Side-chain substitutions in a minibinder for a CheW-like domain

An arginine that hydrogen bonds to the binder's backbone marks this site on the target, a CheW-like domain-containing protein. Around it lie strands and loops rich in valine. The binder is a helical miniprotein of 67 residues.

Target sequence: MLFLVFQLDAERYALDAATVTAVLPRVELRRLPQAHAAVAGVFDYRGEVVPVIDLCALALQRPARDAMSTRIVLADYLDRSGGARRLGLLAERVVDTVRLPEEAFAPSGVDQPQARYLGPVARDAHGLLQRIGVRELLPEAVHDLLFVQAAQA

Starting binder sequence: MTNDEILEVIVKGYLRYDPYKMGYDPFSLHREMKKNGELEEIKTLDDLKKFLRKHLSPDMYDMVMNN

In silico complex, binder last:
């Protein structure tokens, strides 16, 4: 399986490349007033309004840095009702991929109920790599703000 | 080459450079190659290079294949 690799500070994370629509530069985003602090904003992608989550804000409680390797990963997202949505992930150091068999990932052995998007762990030549579950990425309140309320509007 | 090896090559090339210069999406290329059965024609890196020279502009080919 191919994985897109990014970092949160010094820690490496893997996203299944099969769920990725595109890796975009950090484009200008329209901010959402009163939105959760991790919501970076929205942008127009080929006629679709796509919400963007700042993974540094979500996991590290700081904004992503403005660097050339800070990019928006446009990924498939299944909402709570199973509806297909699209979600932008603003992440730092989106500069590499890795090929690993799914069997290379094992449970981390650490329960983190506040970060359920943290999945199993593998090792490659550069060290540990933790898989990210996009479906588990959004807190329920953020999911409802972005996808339930928008659908009613 | 496997489908994942082909995807890795074209995506890593794009990740080395500024995607603002992309009029072209490497993920879309790979999906189209899969849809058209073209991934099965790529046995070696030289096969992939020949394919990309034929289907990409010279500037895009250089971005993907050269550092």
């Amino acid at each position: 399986m191919l994985f897109l690799v990014f970092q949160l500070d010094a820690e490496r994370y893997a996203l299944d490349a099969a769920t990725v629509t595109a890796v975009l530069p950090r484009v200008e985003l329209r901010r959402l007033p009163q939105a959760h602090a991790a919501v970076a904003g929205v942008f127009d992608y080929r006629g679709e309004v796509v919400p963007v989550i700042d993974l540094c804000a979500l996991a590290l409680q700081r904004p992503a840095r403005d660097a050339m390797s800070t990019r928006i990963v446009l990924a498939d997202y299944l909402d709570r009702s199973g509806g297909a949505r699209r979600l932008g992930l603003l992440a730092e150091r989106v500069v590499d991929t890795v090929r690993l068999p799914e069997e290379a990932f094992a449970p981390s052995g650490v329960d983190q109920p506040q970060a359920r998007y943290l999945g199993p762990v593998a090792r490659d030549a550069h060290g540990l790599l933790q898989r990210i579950g996009v479906r588990e990425l959004l807190p329920e309140a953020v999911h409802d703000l972005l996808f339930v309320q928008a659908a009613q509007a | 080459m496997t489908n994942d090896e082909i995807l890795e090559v074209i995506v890593k090339g794009y990740l080395r450079y500024d995607p603002y210069k992309m009029g072209y999406d490497p993920f879309s290329l790979h999906r189209e190659m899969k849809k058209n059965g073209e991934l099965e024609e790529i046995k070696t890196l030289d096969d992939l290079k020949k394919f990309l020279r034929k289907h990409l502009s010279p500037d895009m080919y250089d971005m993907v294949m050269n550092n």

All structures and binding changes here come from a computer model's assessment of predicted interfaces, not from measurement. Each design alters the binder and is compared with the parent sequence, the best one so far. Its substitutions carry forward only if it becomes the new parent.

Design 1. What would you expect from serine in place of Glu8, which touches the target's Leu2 and forms a salt bridge with its Arg99? Result: Expect roughly unchanged binding. Serine keeps the Leu2 contact and hydrogen bonds to target Thr97, which may offset the lost salt bridge.

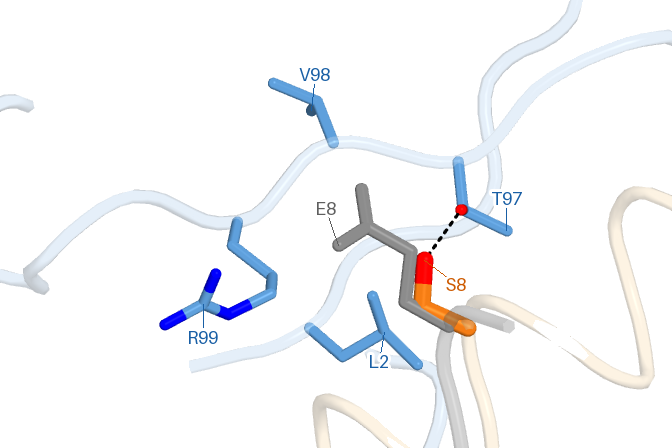
Serine (orange) in place of Glu8 (gray), with target Leu2, Thr97 and Arg99 in blue. Throughout, dashed lines are the polar contacts of just the one model drawn; a bond that most other predictions lack is treated as absent in the text.

Design 2. True or false: affinity would rise with asparagine in place of Phe27, whose ring on helix 2 lies against target Val20, Thr21, Ala22 and Val23? Result: False; predicted affinity falls sharply. No reliable bound arrangement emerges, probably because a small polar amide cannot cover this largely nonpolar patch.

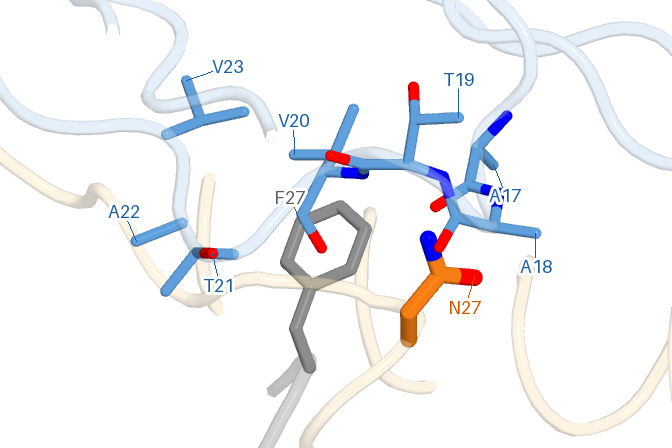
Asparagine in place of Phe27, laid onto the parent's pose, with target residues Ala17 through Val23.

Design 3. Any binding penalty from glutamate in place of Ser28, a helix 2 residue that only grazes target Arg46? Result: None; the model predicts a bonus. The longer, negative side chain forms a salt bridge with Arg46, the likely source of the gain. Binder Tyr14 also gains contact with target Val23, while binder Tyr20 loses its hydrogen bond to the backbone of target Arg26. This becomes the parent sequence.

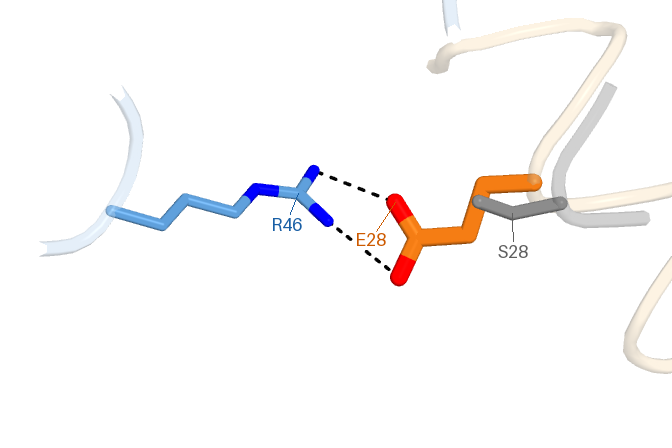
Glutamate in place of Ser28, with target Arg46.

Design 4. What would you expect from tyrosine in place of Glu8 together with leucine in place of Asp25? Glu8 now contacts target Leu2, Thr97 and Arg99, and the loop residue Asp25 rests on target Ala22. Result: Expect much weaker binding. The binder cannot be placed with confidence. A bulky ring or the loss of either charge could be responsible, but the effects cannot be separated.

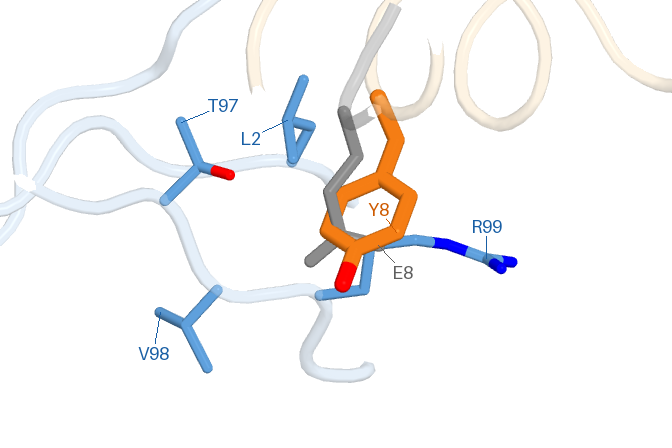
Tyrosine in place of Glu8, with target Leu2, Thr97 and Arg99.

Design 5. True or false: tryptophan in place of Leu15 would boost affinity? This helix 1 leucine sits against target Val94, Val95 and Asp96, and its backbone hydrogen bonds to target Arg71. Result: False; predicted affinity goes down. Tryptophan reaches target Leu4 and Val23 as well, but the backbone bond disappears, binder Tyr14 loses its hold on Val23, and binder Lys12 stops packing against target Thr97. The large ring seems to displace its neighbors.

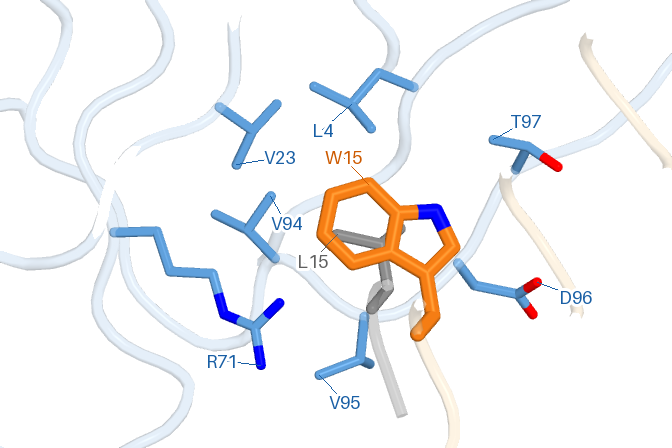
Tryptophan in place of Leu15, with target Leu4, Val23, Arg71 and Val94 through Thr97.

Design 6. Any binding penalty from aspartate in place of Leu15, the same leucine that meets target Val94, Val95 and Asp96? Result: Yes, a large predicted penalty. The model finds no convincing complex. A negative charge is probably costly beside two valines and another aspartate.

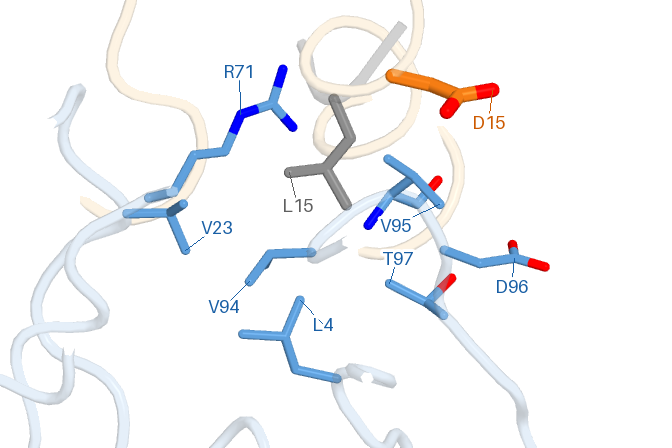
Aspartate in place of Leu15, laid onto the parent's pose, with target Arg71, Val94, Val95 and Asp96.

Design 7. What would you expect from aspartate in place of Tyr14 plus threonine in place of Tyr61? Tyr14, on helix 1, touches target Val23 and hydrogen bonds to its backbone; Tyr61, on helix 4, has no lasting target contact. Result: Expect weaker binding. Asp14 merely brushes target Arg71, and Thr61 stays off the interface. Losing the Val23 contacts is the likelier cause, though position 61 could affect the fold.

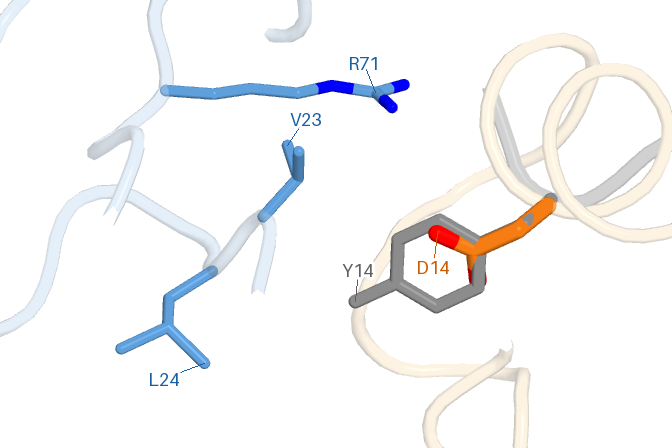
Aspartate in place of Tyr14, with target Val23, Leu24 and Arg71.

Design 8. True or false: affinity would improve with isoleucine in place of Tyr20, a loop residue resting on target Pro25? Result: False; predicted affinity stays level. Isoleucine meets the same proline, so this contact apparently needs no aromatic ring.

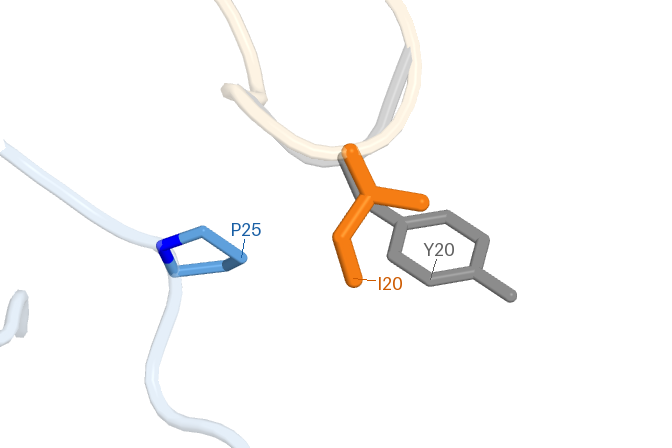
Isoleucine in place of Tyr20, with target Pro25.

Design 9. Any binding penalty from serine in place of Glu8, now that the parent sequence carries Glu28? Here Glu8 contacts target Leu2 and Arg99 and already hydrogen bonds to target Thr97. Result: None is predicted, and no bonus either. Serine retains the Leu2 and Thr97 contacts, suggesting that this position's salt bridge to Arg99 adds little.

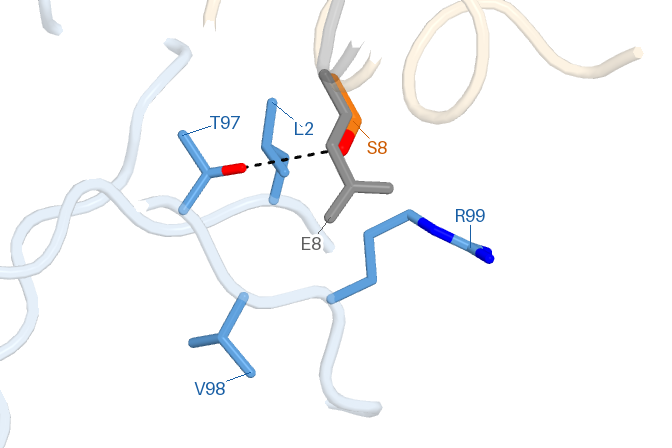
Serine in place of Glu8, with target Leu2, Thr97, Val98 and Arg99.

Design 10. What would you expect from histidine in place of Tyr17, a loop residue whose backbone hydrogen bonds to target Arg71? Result: Expect stronger binding, probably. Histidine makes the same backbone bond, so the contacts do not explain the gain. His17 joins the parent sequence.

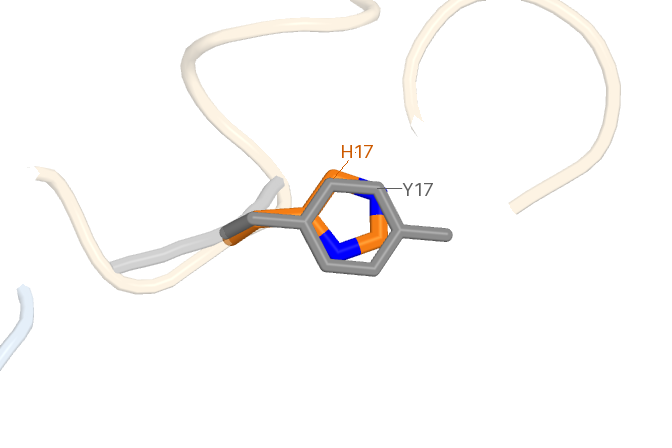
Histidine in place of Tyr17, with no target residue near enough to draw.

Design 11. True or false: affinity would rise with phenylalanine in place of Tyr14, which touches target Val23 and bonds to its backbone? Result: False; modelled affinity goes down. Phe14 makes no persistent target contact, and binder Leu15 trades packing against target Arg71, Val94 and Asp96 for Val23. Only a hydroxyl has been removed, so its hydrogen bond probably anchors this region.

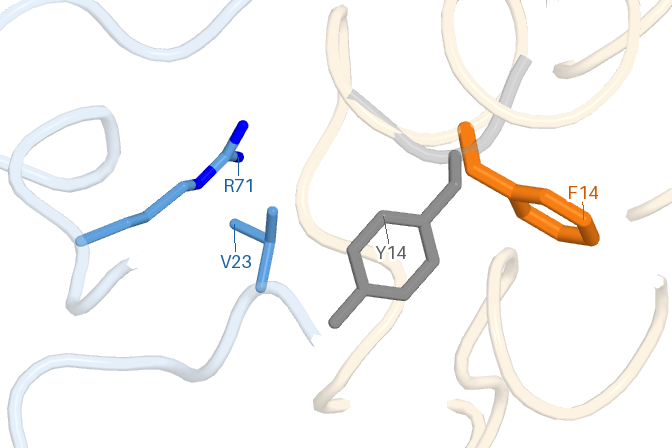
Phenylalanine in place of Tyr14, with target Val23 and Arg71.

Design 12. Any binding penalty from aspartate in place of Glu28, the salt-bridge partner of target Arg46? Result: The model predicts neither penalty nor bonus. The shorter acid still reaches Arg46, so charge appears to matter more than length.

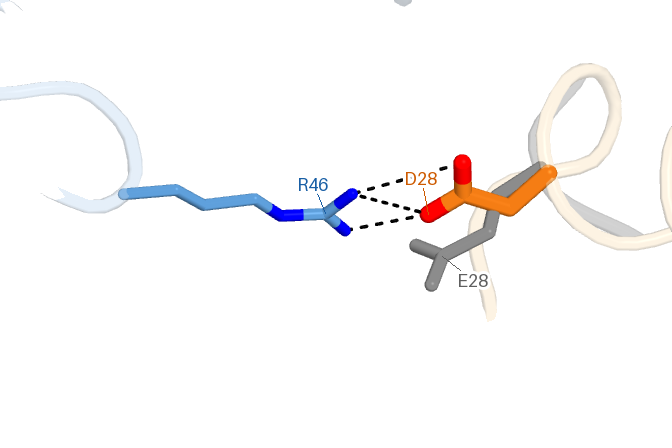
Aspartate in place of Glu28, with target Arg46.

Design 13. What would you expect from valine in place of Met60, a helix 4 residue without a regular target contact? Result: Expect stronger binding. Valine also stays off the interface, while binder Phe27 exchanges target Thr21 for Ala17. Repacking within the binder is possible, but the contacts give no direct explanation. Val60 joins the parent sequence.

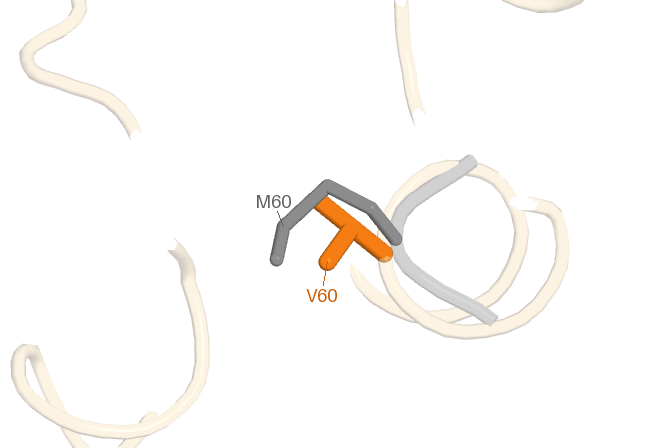
Valine in place of Met60, with no target residue near enough to draw.

Design 14. True or false: isoleucine in place of Lys12 with serine in place of Phe27 would boost affinity? Lys12, on helix 1, forms a salt bridge with target Asp96 and touches Thr97; Phe27 covers target Ala17, Val20, Ala22 and Val23. Result: False; predicted affinity drops steeply. No dependable complex is found. Given design 2, losing the ring may be enough, but the share due to Ile12 is unknown.

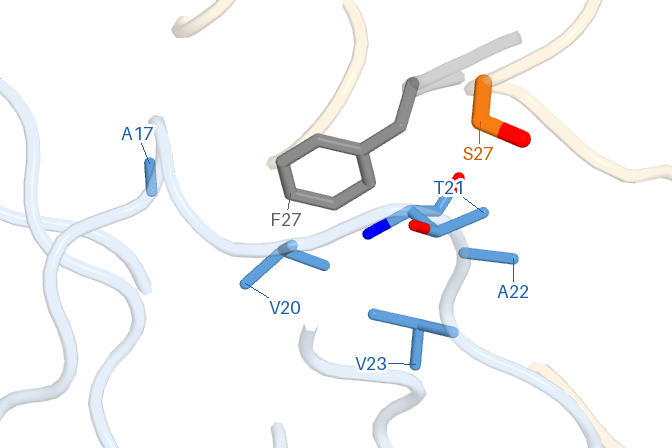
Serine in place of Phe27, laid onto the parent's pose, with target Ala17, Val20, Ala22 and Val23.

Design 15. Any binding penalty from isoleucine in place of Leu7, which leans on target Leu2 from helix 1? Result: Yes, a predicted penalty. Isoleucine still meets Leu2 and binder Phe27 regains target Thr21, but binder Glu5 no longer packs against target Arg99. Branching next to the backbone may suit this helix less well.

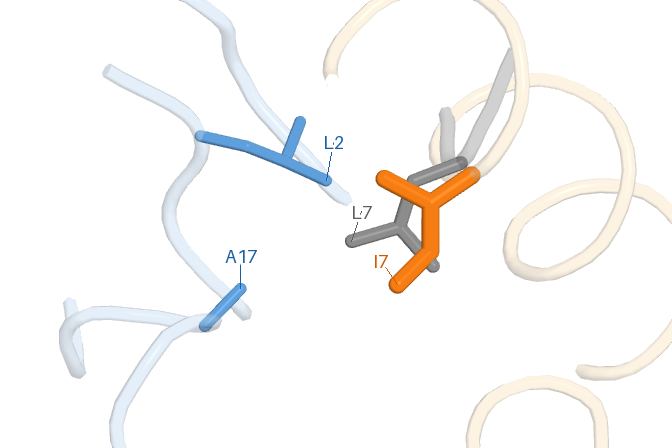
Isoleucine in place of Leu7, with target Leu2 and Ala17.

Design 16. What would you expect from aspartate in place of Glu8 plus phenylalanine in place of Tyr24? Glu8 touches target Leu2 and pairs with Arg99, while the loop residue Tyr24 has no consistent target contact. Result: Expect stronger binding. Asp8 keeps both partners and hydrogen bonds to target Thr97, and binder Lys12 swaps its packing against Thr97 for hydrogen bonds to that side chain and backbone. Phe24 remains off the interface. The richer polar network may explain the gain, but neither substitution is tested alone. Both enter the parent sequence.

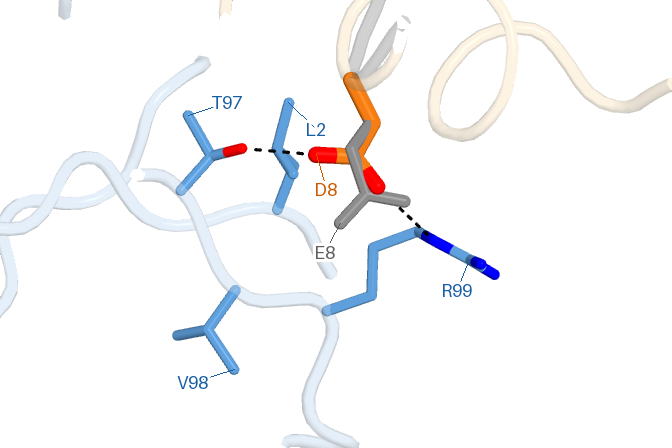
Aspartate in place of Glu8, with target Leu2, Thr97 and Arg99.

Design 17. True or false: affinity would rise with lysine in place of Tyr20, the ring beside target Pro25? Result: False; computed affinity stays about level. Lysine keeps the proline contact, and binder Tyr14 picks up packing against target Val23. Lysine's carbon chain presumably serves much as isoleucine does.

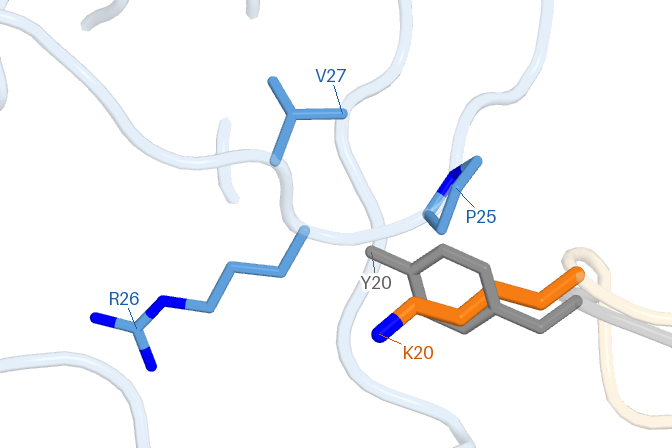
Lysine in place of Tyr20, with target Pro25, Arg26 and Val27.

Design 18. Any binding penalty from asparagine in place of His17, which bonds through its backbone to target Arg71? Result: None is expected, and no bonus either. The bond persists, as it does with tyrosine, leaving it unclear why the smaller polar residues are favored.

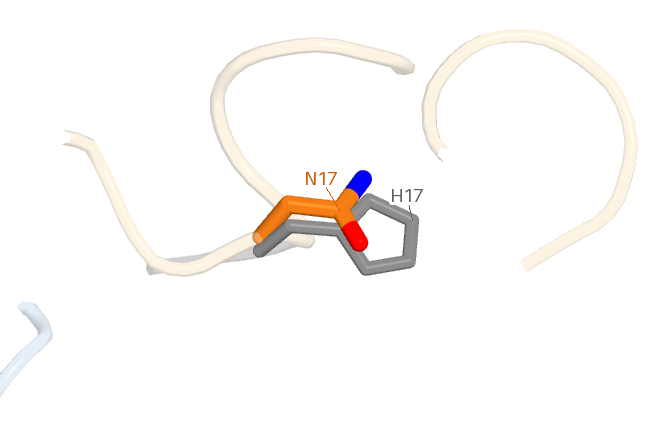
Asparagine in place of His17, with no target residue near enough to draw.

Design 19. What would you expect from glutamine in place of Phe27, which lies over target Ala17, Val20, Ala22 and Val23? Result: Expect far weaker binding. The model cannot settle on a bound position. Although longer than asparagine, glutamine seems no better a match for this nonpolar surface.

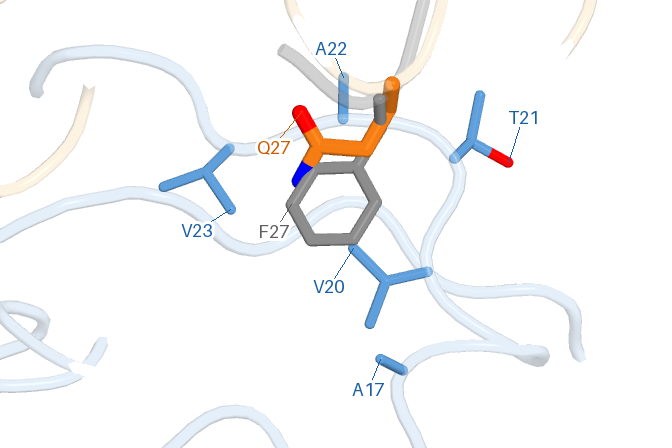
Glutamine in place of Phe27, laid onto the parent's pose, with target Ala17, Val20, Ala22 and Val23.

The best of the series is design 16, which is predicted to bind far better than the starting binder and has a confidently modelled interface. It differs from the start by carrying Asp8, His17, Phe24, Glu28 and Val60.

Final binder sequence: MTNDEILDVIVKGYLRHDPYKMGFDPFELHREMKKNGELEEIKTLDDLKKFLRKHLSPDVYDMVMNN

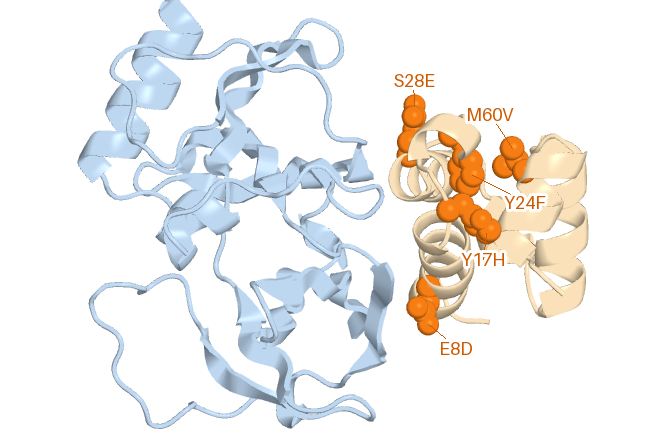
The final complex, with the target pale blue, the binder pale orange and side chains that differ from the start as orange spheres.

Against this target, the predictions favor a binder with two hydrophobic anchors: Phe27 over the target's Ala17, Val20, Ala22 and Val23, and Leu15 beside its Val94 and Val95. They also favor Tyr14, whose hydroxyl can reach the backbone of target Val23, and leucine at position 7 against target Leu2.

Around these, the model prefers an acid of either length at binder position 28, facing target Arg46. Aspartate at 8, near target Thr97 and Arg99, does well in combination with Phe24. Histidine or asparagine at 17 and valine at 60 are favored for reasons the contacts leave open, while position 20 accepts aromatic, branched or charged side chains. The predictions argue against polar residues at 27, a negative charge or a bulky ring at 15, isoleucine at 7, and removing the hydroxyl at 14.